The target was a peptidyl-tRNA hydrolase from an unclassified Dolichocephalovirinae virus, possibly just one domain of the protein. Its binding site combined an exposed strand edge and nearby loops with a helical face bearing both hydrophobic and charged side chains.

Target sequence: MTDATAFEAAEHAADPEFTLYLLMRNDLASMNPGKACAQAHHAGTQVALKDWKTWSTKHQNWFGKWQQQADGFGTVLCMGVNERVMRRVLEVASKINVPHGVIHDPTYPLLDGDSFHLIPLDTCAYVFGPKALLAAATHALDLHP

The starting design was a 63-residue minibinder with a short strand and three helices: QIYRGNTDKTIEELVEKFSIGNKSPSDKRYEKELNETFDKILWLMKEFPGMSPEDVGLEVMKL

Computed backbone of the complex, before any changes:
Amino acid sequence: MTDATAFEAAEHAADPEFTLYLLMRNDLASMNPGKACAQAHHAGTQVALKDWKTWSTKHQNWFGKWQQQADGFGTVLCMGVNERVMRRVLEVASKINVPHGVIHDPTYPLLDGDSFHLIPLDTCAYVFGPKALLAAATHALDLHP
Amino acid sequence: QIYRGNTDKTIEELVEKFSIGNKSPSDKRYEKELNETFDKILWLMKEFPGMSPEDVGLEVMKL
């Protein structure tokens, strides 16, 4: 390897790729595709307008790199989870020290026969960080349908 | 702002009524596999605290 080639390889060594994983509840019969889309939007809004501001400087740097890696169109994958799995992934996210959070809808709509309800519900969650780590952590999950 | 229509059900009872999917054999298999992967990740991070998060992910998929 020439000195120029070695220098170019070192110059083009990239930071790790980052991914935002959404953990969308698929154990709720009331969660139709339209509601899931709305909840995914709330997750992105919560991260971008509120949660990232509370993260450590290191994690905020990850967030900036995530945006840059796709010309501002950072990678998002939406995984299907039941409530127990969602909570377990969040617990592990805390233990491995990656950004995570819950999307709490205080007025989730539910029609039960003729009775209409707006109930508080944790509808989905997110985990954010290095793609290789989070792909491994979510390996057994399927994409949300 | 919580609104409940005409019902004698608690919030927990409403959530349970509309819950699905937790009892299939496939769901239990995914939980087992997920927890095995978590144990490997946590073990690597404990035994090799200097390992980068990316390297932990790559290494756990080899195990």

Nothing here rests on binding measurements; the structures and outcomes were all predicted. In each round, a script made one or two replacements in the template, meaning the best design up to that point. Target residues are labelled as such, and all others belong to the binder.

Round 1 combined Y3->L and P53->I. Y3, in the strand, lay against target F116 and paired its backbone with target L118, while P53, in helix 3, touched target P130 and L133. The variant came out behind in the prediction. It could not be placed reliably on the target, so the contacts gave no way to divide the blame.

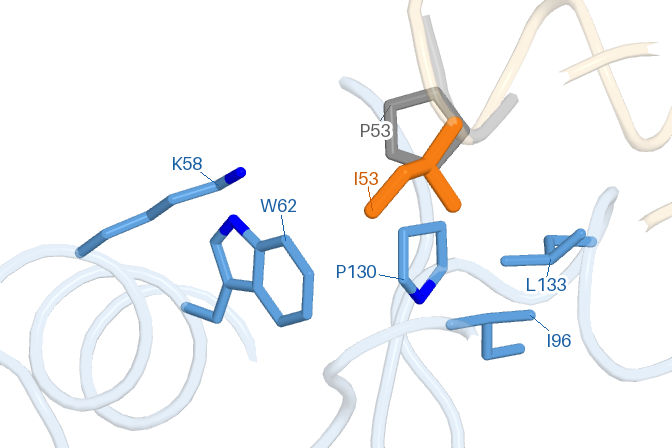
P53->I, with the old side chain in gray, the new one in orange, and target residues including I96, P130 and L133 in blue. Each close-up shows one of several predicted models, with close polar atoms joined by dashes; a bond that most other predictions lack is treated as absent in the text.

Round 2 tried I20->Y in the loop after helix 1, where isoleucine rested on target D27, L28 and A29 and made a backbone hydrogen bond to the aspartate. The modelled interaction was essentially unchanged. Tyrosine kept all those contacts, suggesting that this backbone-anchored position had room for a ring but little use for it.

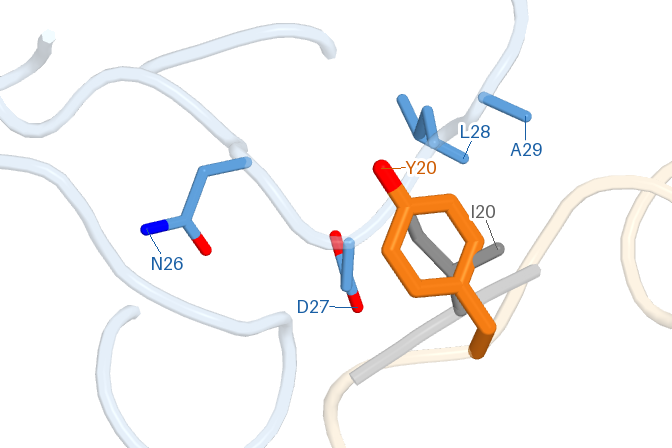
I20->Y beside target N26, D27, L28 and A29.

In round 3, R4->Y replaced a strand residue that only grazed target F116 and H117. The prediction put it level with the template. Tyrosine found no lasting partner, and the loss of N22's contacts with target N82 carried no evident net cost.

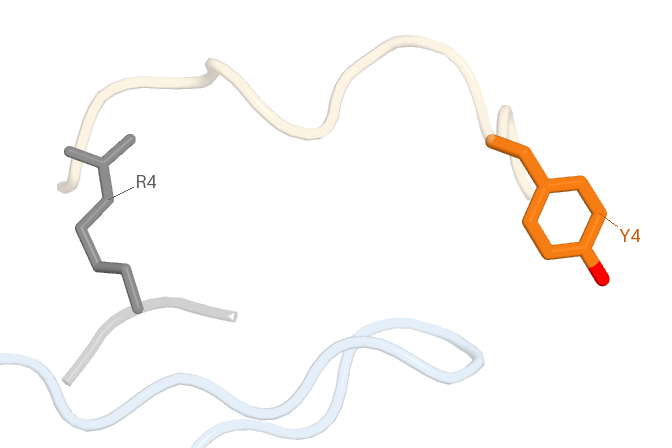
R4->Y, with the old binder overlaid on the new pose and no target residue near enough to draw.

F18->I followed in round 4. This helix 1 phenylalanine leaned on target L110 and D112, with its backbone bonded to target A29. Predicted binding hardly moved. Isoleucine retained the backbone bond and target L110 while trading target D112 for target L28, so an aromatic ring appeared dispensable.

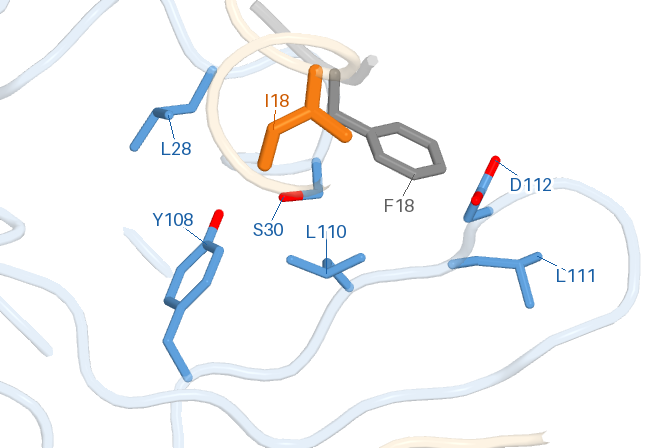
F18->I among target L28, Y108, L110 and D112.

Round 5 made S19->T at a loop serine that brushed target D27. The variant came out neither ahead nor behind in the prediction. Threonine, with its extra methyl group, settled against that aspartate, while N22 lost its hold on target N82.

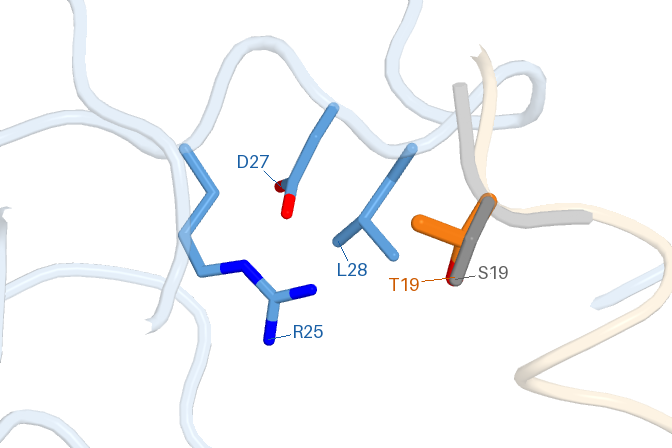
S19->T near target R25, D27 and L28.

In round 6, N6->D put a negative charge on a loop residue whose backbone hydrogen-bonded to target S115. The modelled interaction stayed about as strong. Aspartate kept only a faint contact there, which suggested the bond contributed little.

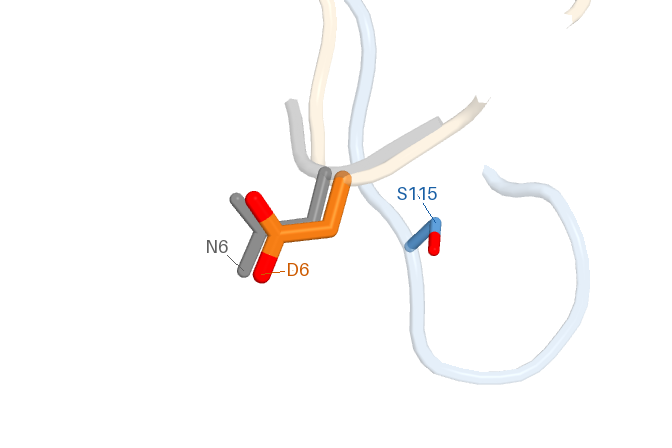
N6->D next to target S115.

Round 7 tested I11->Y in helix 1, where isoleucine sat against target P120. The prediction was roughly a tie, leaving the starting design as the template. Tyrosine added packing on target I119 and a hydrogen bond to the backbone of target P120, but contacts lost at N6, I20 and N22 may have cancelled those gains.

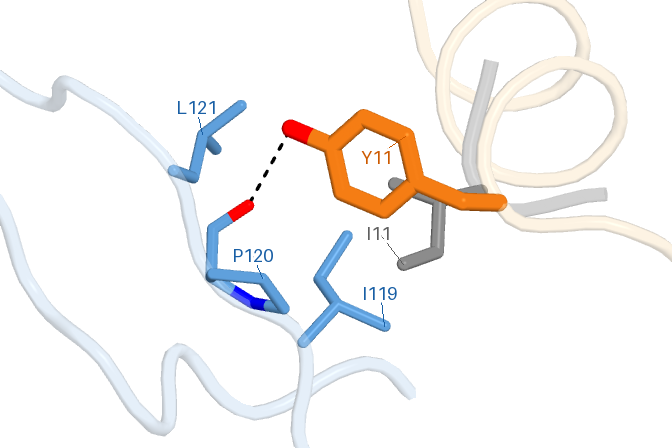
I11->Y alongside target I119, P120 and L121.

Round 8 brought L42->A, shortening a helix 2 side chain that touched target K95. The modelled interaction got stronger, and this variant became the template. Alanine itself made no consistent contact, but binder D27 gained a hydrogen bond to target N82, and R29 formed a salt bridge with target D142. L34 moved from target A140 and L141 toward target R88, and F38 left target V89. Removing bulk probably let the helix settle differently, with the benefit arising away from the replaced residue.

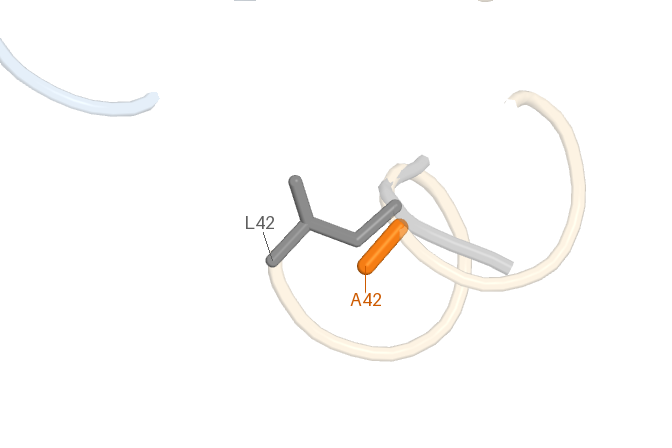
L42->A, with the old binder superimposed on the new pose and no target residue within drawing range.

In round 9, P53->Y replaced the proline, which now rested on target I96 and N97. This came out far behind in the prediction, with no dependable binding geometry. Since the variant carrying isoleucine here had also fallen behind, proline's compact shape or its constraint on the backbone may have mattered.

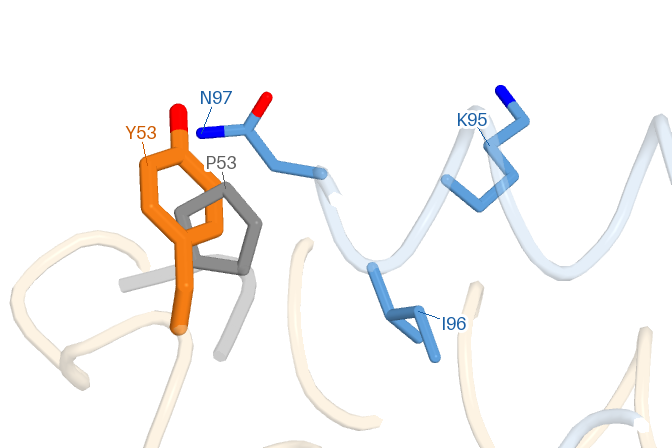
P53->Y, with the variant overlaid on the earlier design's pose, near target K95, I96 and N97.

Round 10 made R29->K at the helix 2 arginine paired with target D142. The modelled interaction got weaker. Lysine kept the charge but lost the salt bridge, and contacts from binder D27 and Y30 went too, despite gains elsewhere. Arginine's longer reach and broad, hydrogen-bonding tip likely suited this carboxylate better.

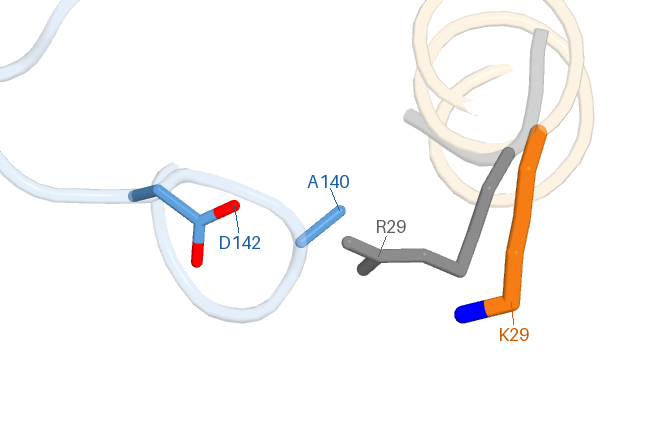
R29->K with target A140 and D142.

Y3->I, in round 11, replaced a tyrosine that engaged target L118 through both packing and backbone pairing. There was no clear change in the prediction, although isoleucine merely skimmed target I119 and I2 came off target P120. That tolerance hinted that P53->I had been the trouble in round 1, though both the template and the replacement at Y3 differed.

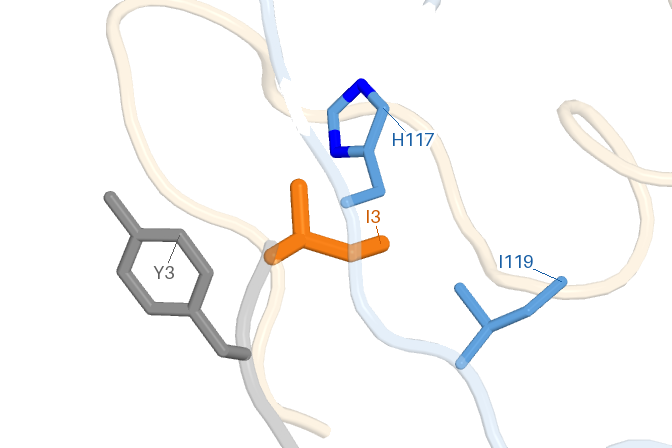
Y3->I near target H117 and I119, with the old binder fitted onto the new pose.

Round 12 paired I20->L with L34->Q. I20 lay along target D27, L28 and A29, while L34, in helix 2, nestled against target R88, V89 and A137. The modelled interaction became much weaker, and no trustworthy pose emerged. A polar amide in a largely hydrophobic contact seemed the likelier cause, given that position 20 had accepted tyrosine, but neither replacement was tested alone.

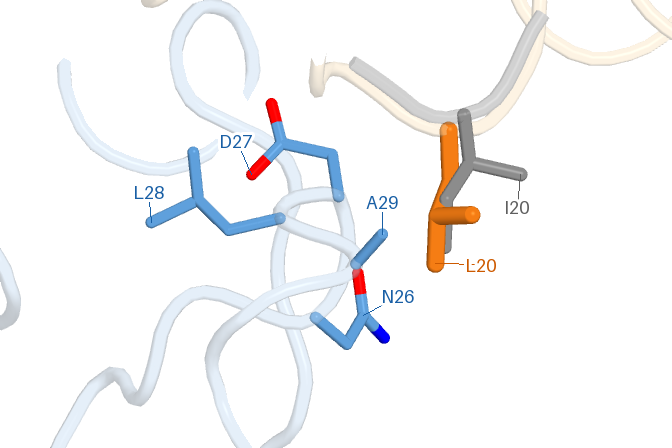
I20->L beside the target loop from N26 to A29.

In round 13, Y30->Q replaced a helix 2 tyrosine that covered target V85, A140, L141 and D142 and hydrogen-bonded to the last of these. The variant came out ahead in the prediction and became the template, with A42 retained. Glutamine kept the bond to target D142 and added one to the backbone of target A140. Elsewhere, T37 bonded to target H139 and V15 met target L121. A slimmer, flexible amide apparently matched the polar groups of this target loop better than the ring had.

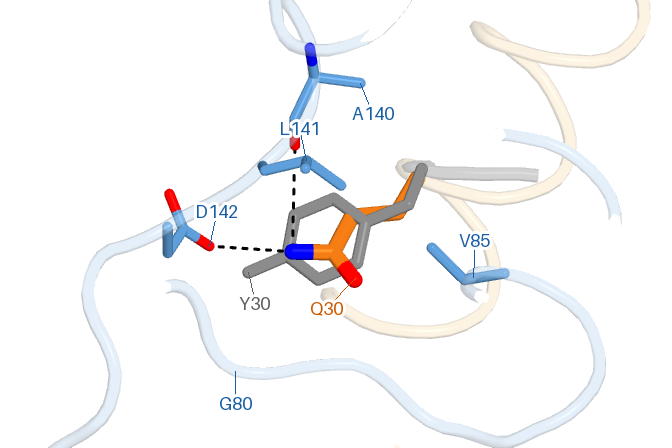
Y30->Q among target V85, A140, L141 and D142.

Round 14 tried S19->F, where serine lightly touched target D27 and L28. Predicted binding held steady. Phenylalanine lay against target D27 as threonine had, and again the added contact seemed to be worth little.

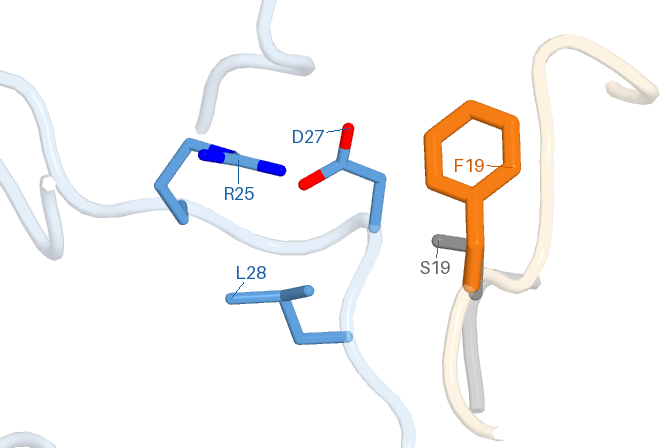
S19->F close to target R25, D27 and L28.

R4->M, in round 15, revisited the arginine at the fringe of target F116 and H117. The variant and template were about even in the prediction. Methionine made only glancing contacts, and L14 picked up target D112. Together with the tyrosine result, this suggested a minor role for the side chain at position 4.

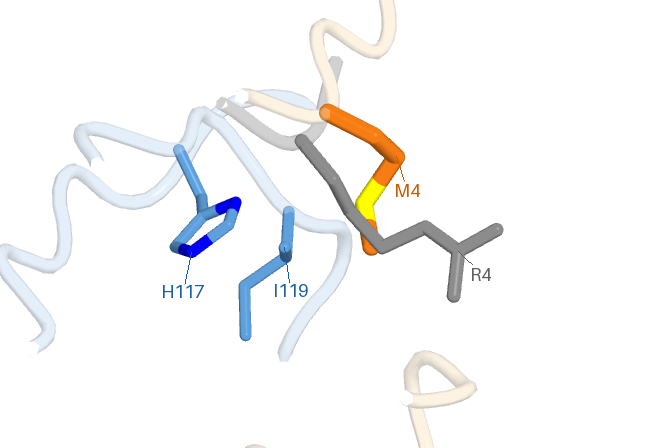
R4->M with target H117 and I119.

Round 16 combined L34->R and M45->E in helix 2. Leucine had contacted target R88 and V89, and methionine target K95. The pair came out behind in the prediction, even though R34 hydrogen-bonded to target H139 and E45 formed a salt bridge with target K95. Position 34 lost target V89, and T37 lost target A136. The new polar bonds may not have repaid the lost packing and the cost of stripping water from charges. Both variants without L34 had now fared poorly, although each carried a second replacement.

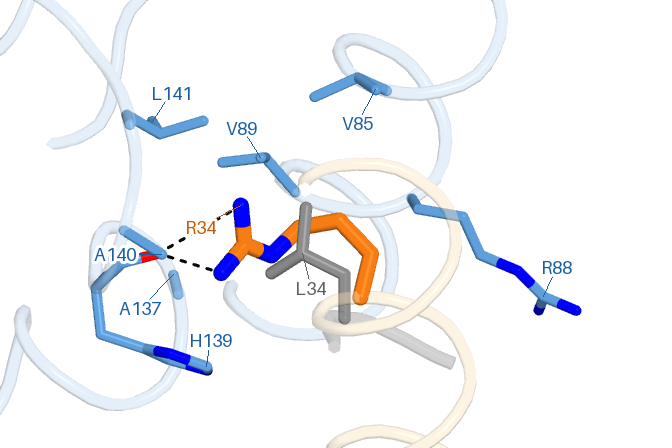
L34->R surrounded by target V85, R88, V89 and H139.

In round 17, G21->N changed a loop glycine with no regular target partner, and E33->S shortened a helix 2 glutamate resting on target A140. The modelled interaction was much the same. N21 stayed unengaged, S33 only brushed the target, and R29 lost a bond to the backbone of target A140, so these contacts looked peripheral.

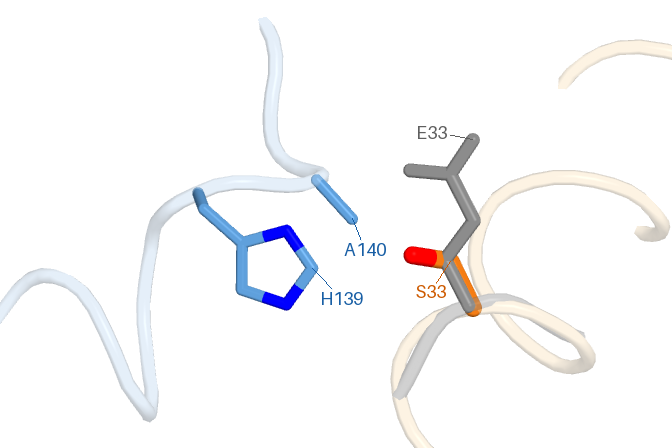
E33->S near target H139 and A140.

Round 18 joined F18->H with binder D27->S. F18 still lay on target L110 and D112, with its backbone bonded to target A29, while binder D27 grazed target N82 and V85. The modelled interaction got stronger, and both replacements entered the template. Histidine preserved the ring's contacts and added a hydrogen bond to target D112, whereas S27 remained marginal. L14 gained target D112 and N22 bonded to target N82, though V15 left target L121. A ring that could also bond to a carboxylate was a plausible explanation, but its effect could not be separated from the serine's.

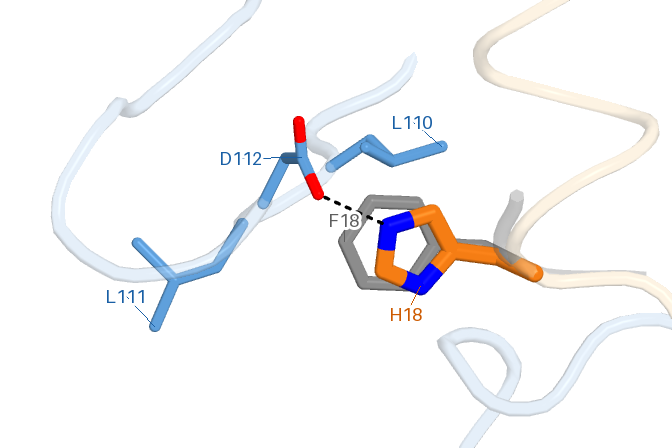
F18->H against target L110, L111 and D112.

Round 19 made I2->L at a strand residue touching target T107. The prediction showed no real difference, and the template stayed. Leucine made only light contacts around target P106, T107, L118 and I119, suggesting that a snug fit was not essential there.

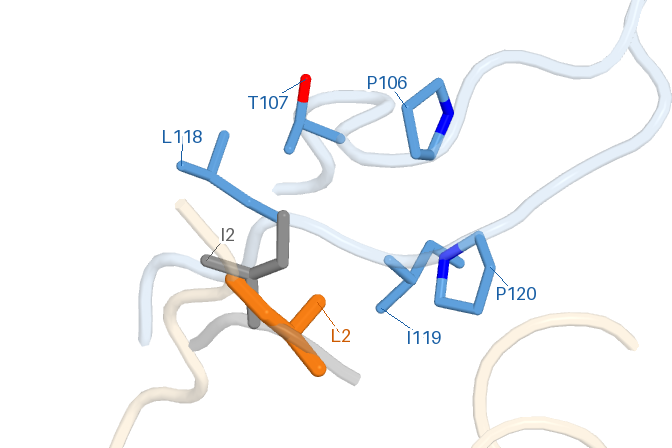
I2->L amid target P106, T107, L118, I119 and P120.

The best design overall was the one from round 18, which carried F18->H, D27->S, Y30->Q and L42->A. It came out far ahead of the start in the prediction, with a confidently modelled interface.

Its sequence was: QIYRGNTDKTIEELVEKHSIGNKSPSSKRQEKELNETFDKIAWLMKEFPGMSPEDVGLEVMKL

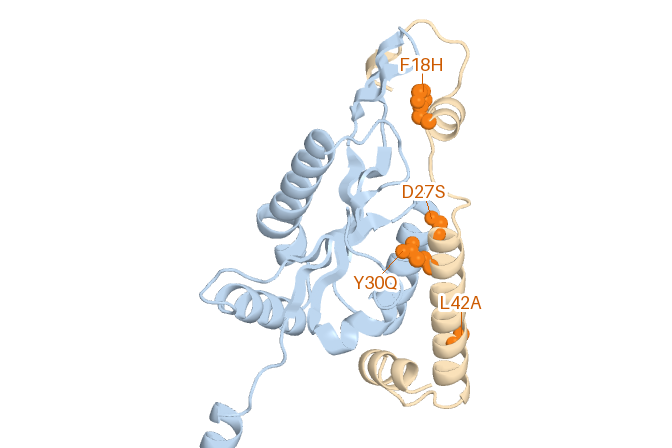
The whole final complex, with the target in pale blue, the binder in pale orange and side chains that differ from the start as orange spheres.

Along the target's strands and neighbouring loop, the predictions favored designs with backbone pairing: Y3 with target L118, G5 with target F116, H18 with target A29, and I20 with target D27. I11 and L14 supplied hydrophobic packing, and K17 a positive charge for target D112. Position 18 worked with side chains that could pack on target L110, and histidine, favored together with S27, also bonded to target D112. The replacements tried alone at positions 2, 3, 4, 6, 11, 19 and 20 made little predicted difference, even when they added contacts.

On the helical face, the predictions were more selective. They favored arginine over lysine at 29 and glutamine over tyrosine at 30, both directed at target D142, along with a small side chain at 42 and proline at 53. Hydrophobic L34, F38, L58 and M61 covered the target helices, flanked by salt bridges from E31 to target R84 and from E54 to target K58. What the predictions argued against was bulk at 42 or 53, a shorter positive side chain at 29 and, less certainly, a polar or charged residue in place of L34.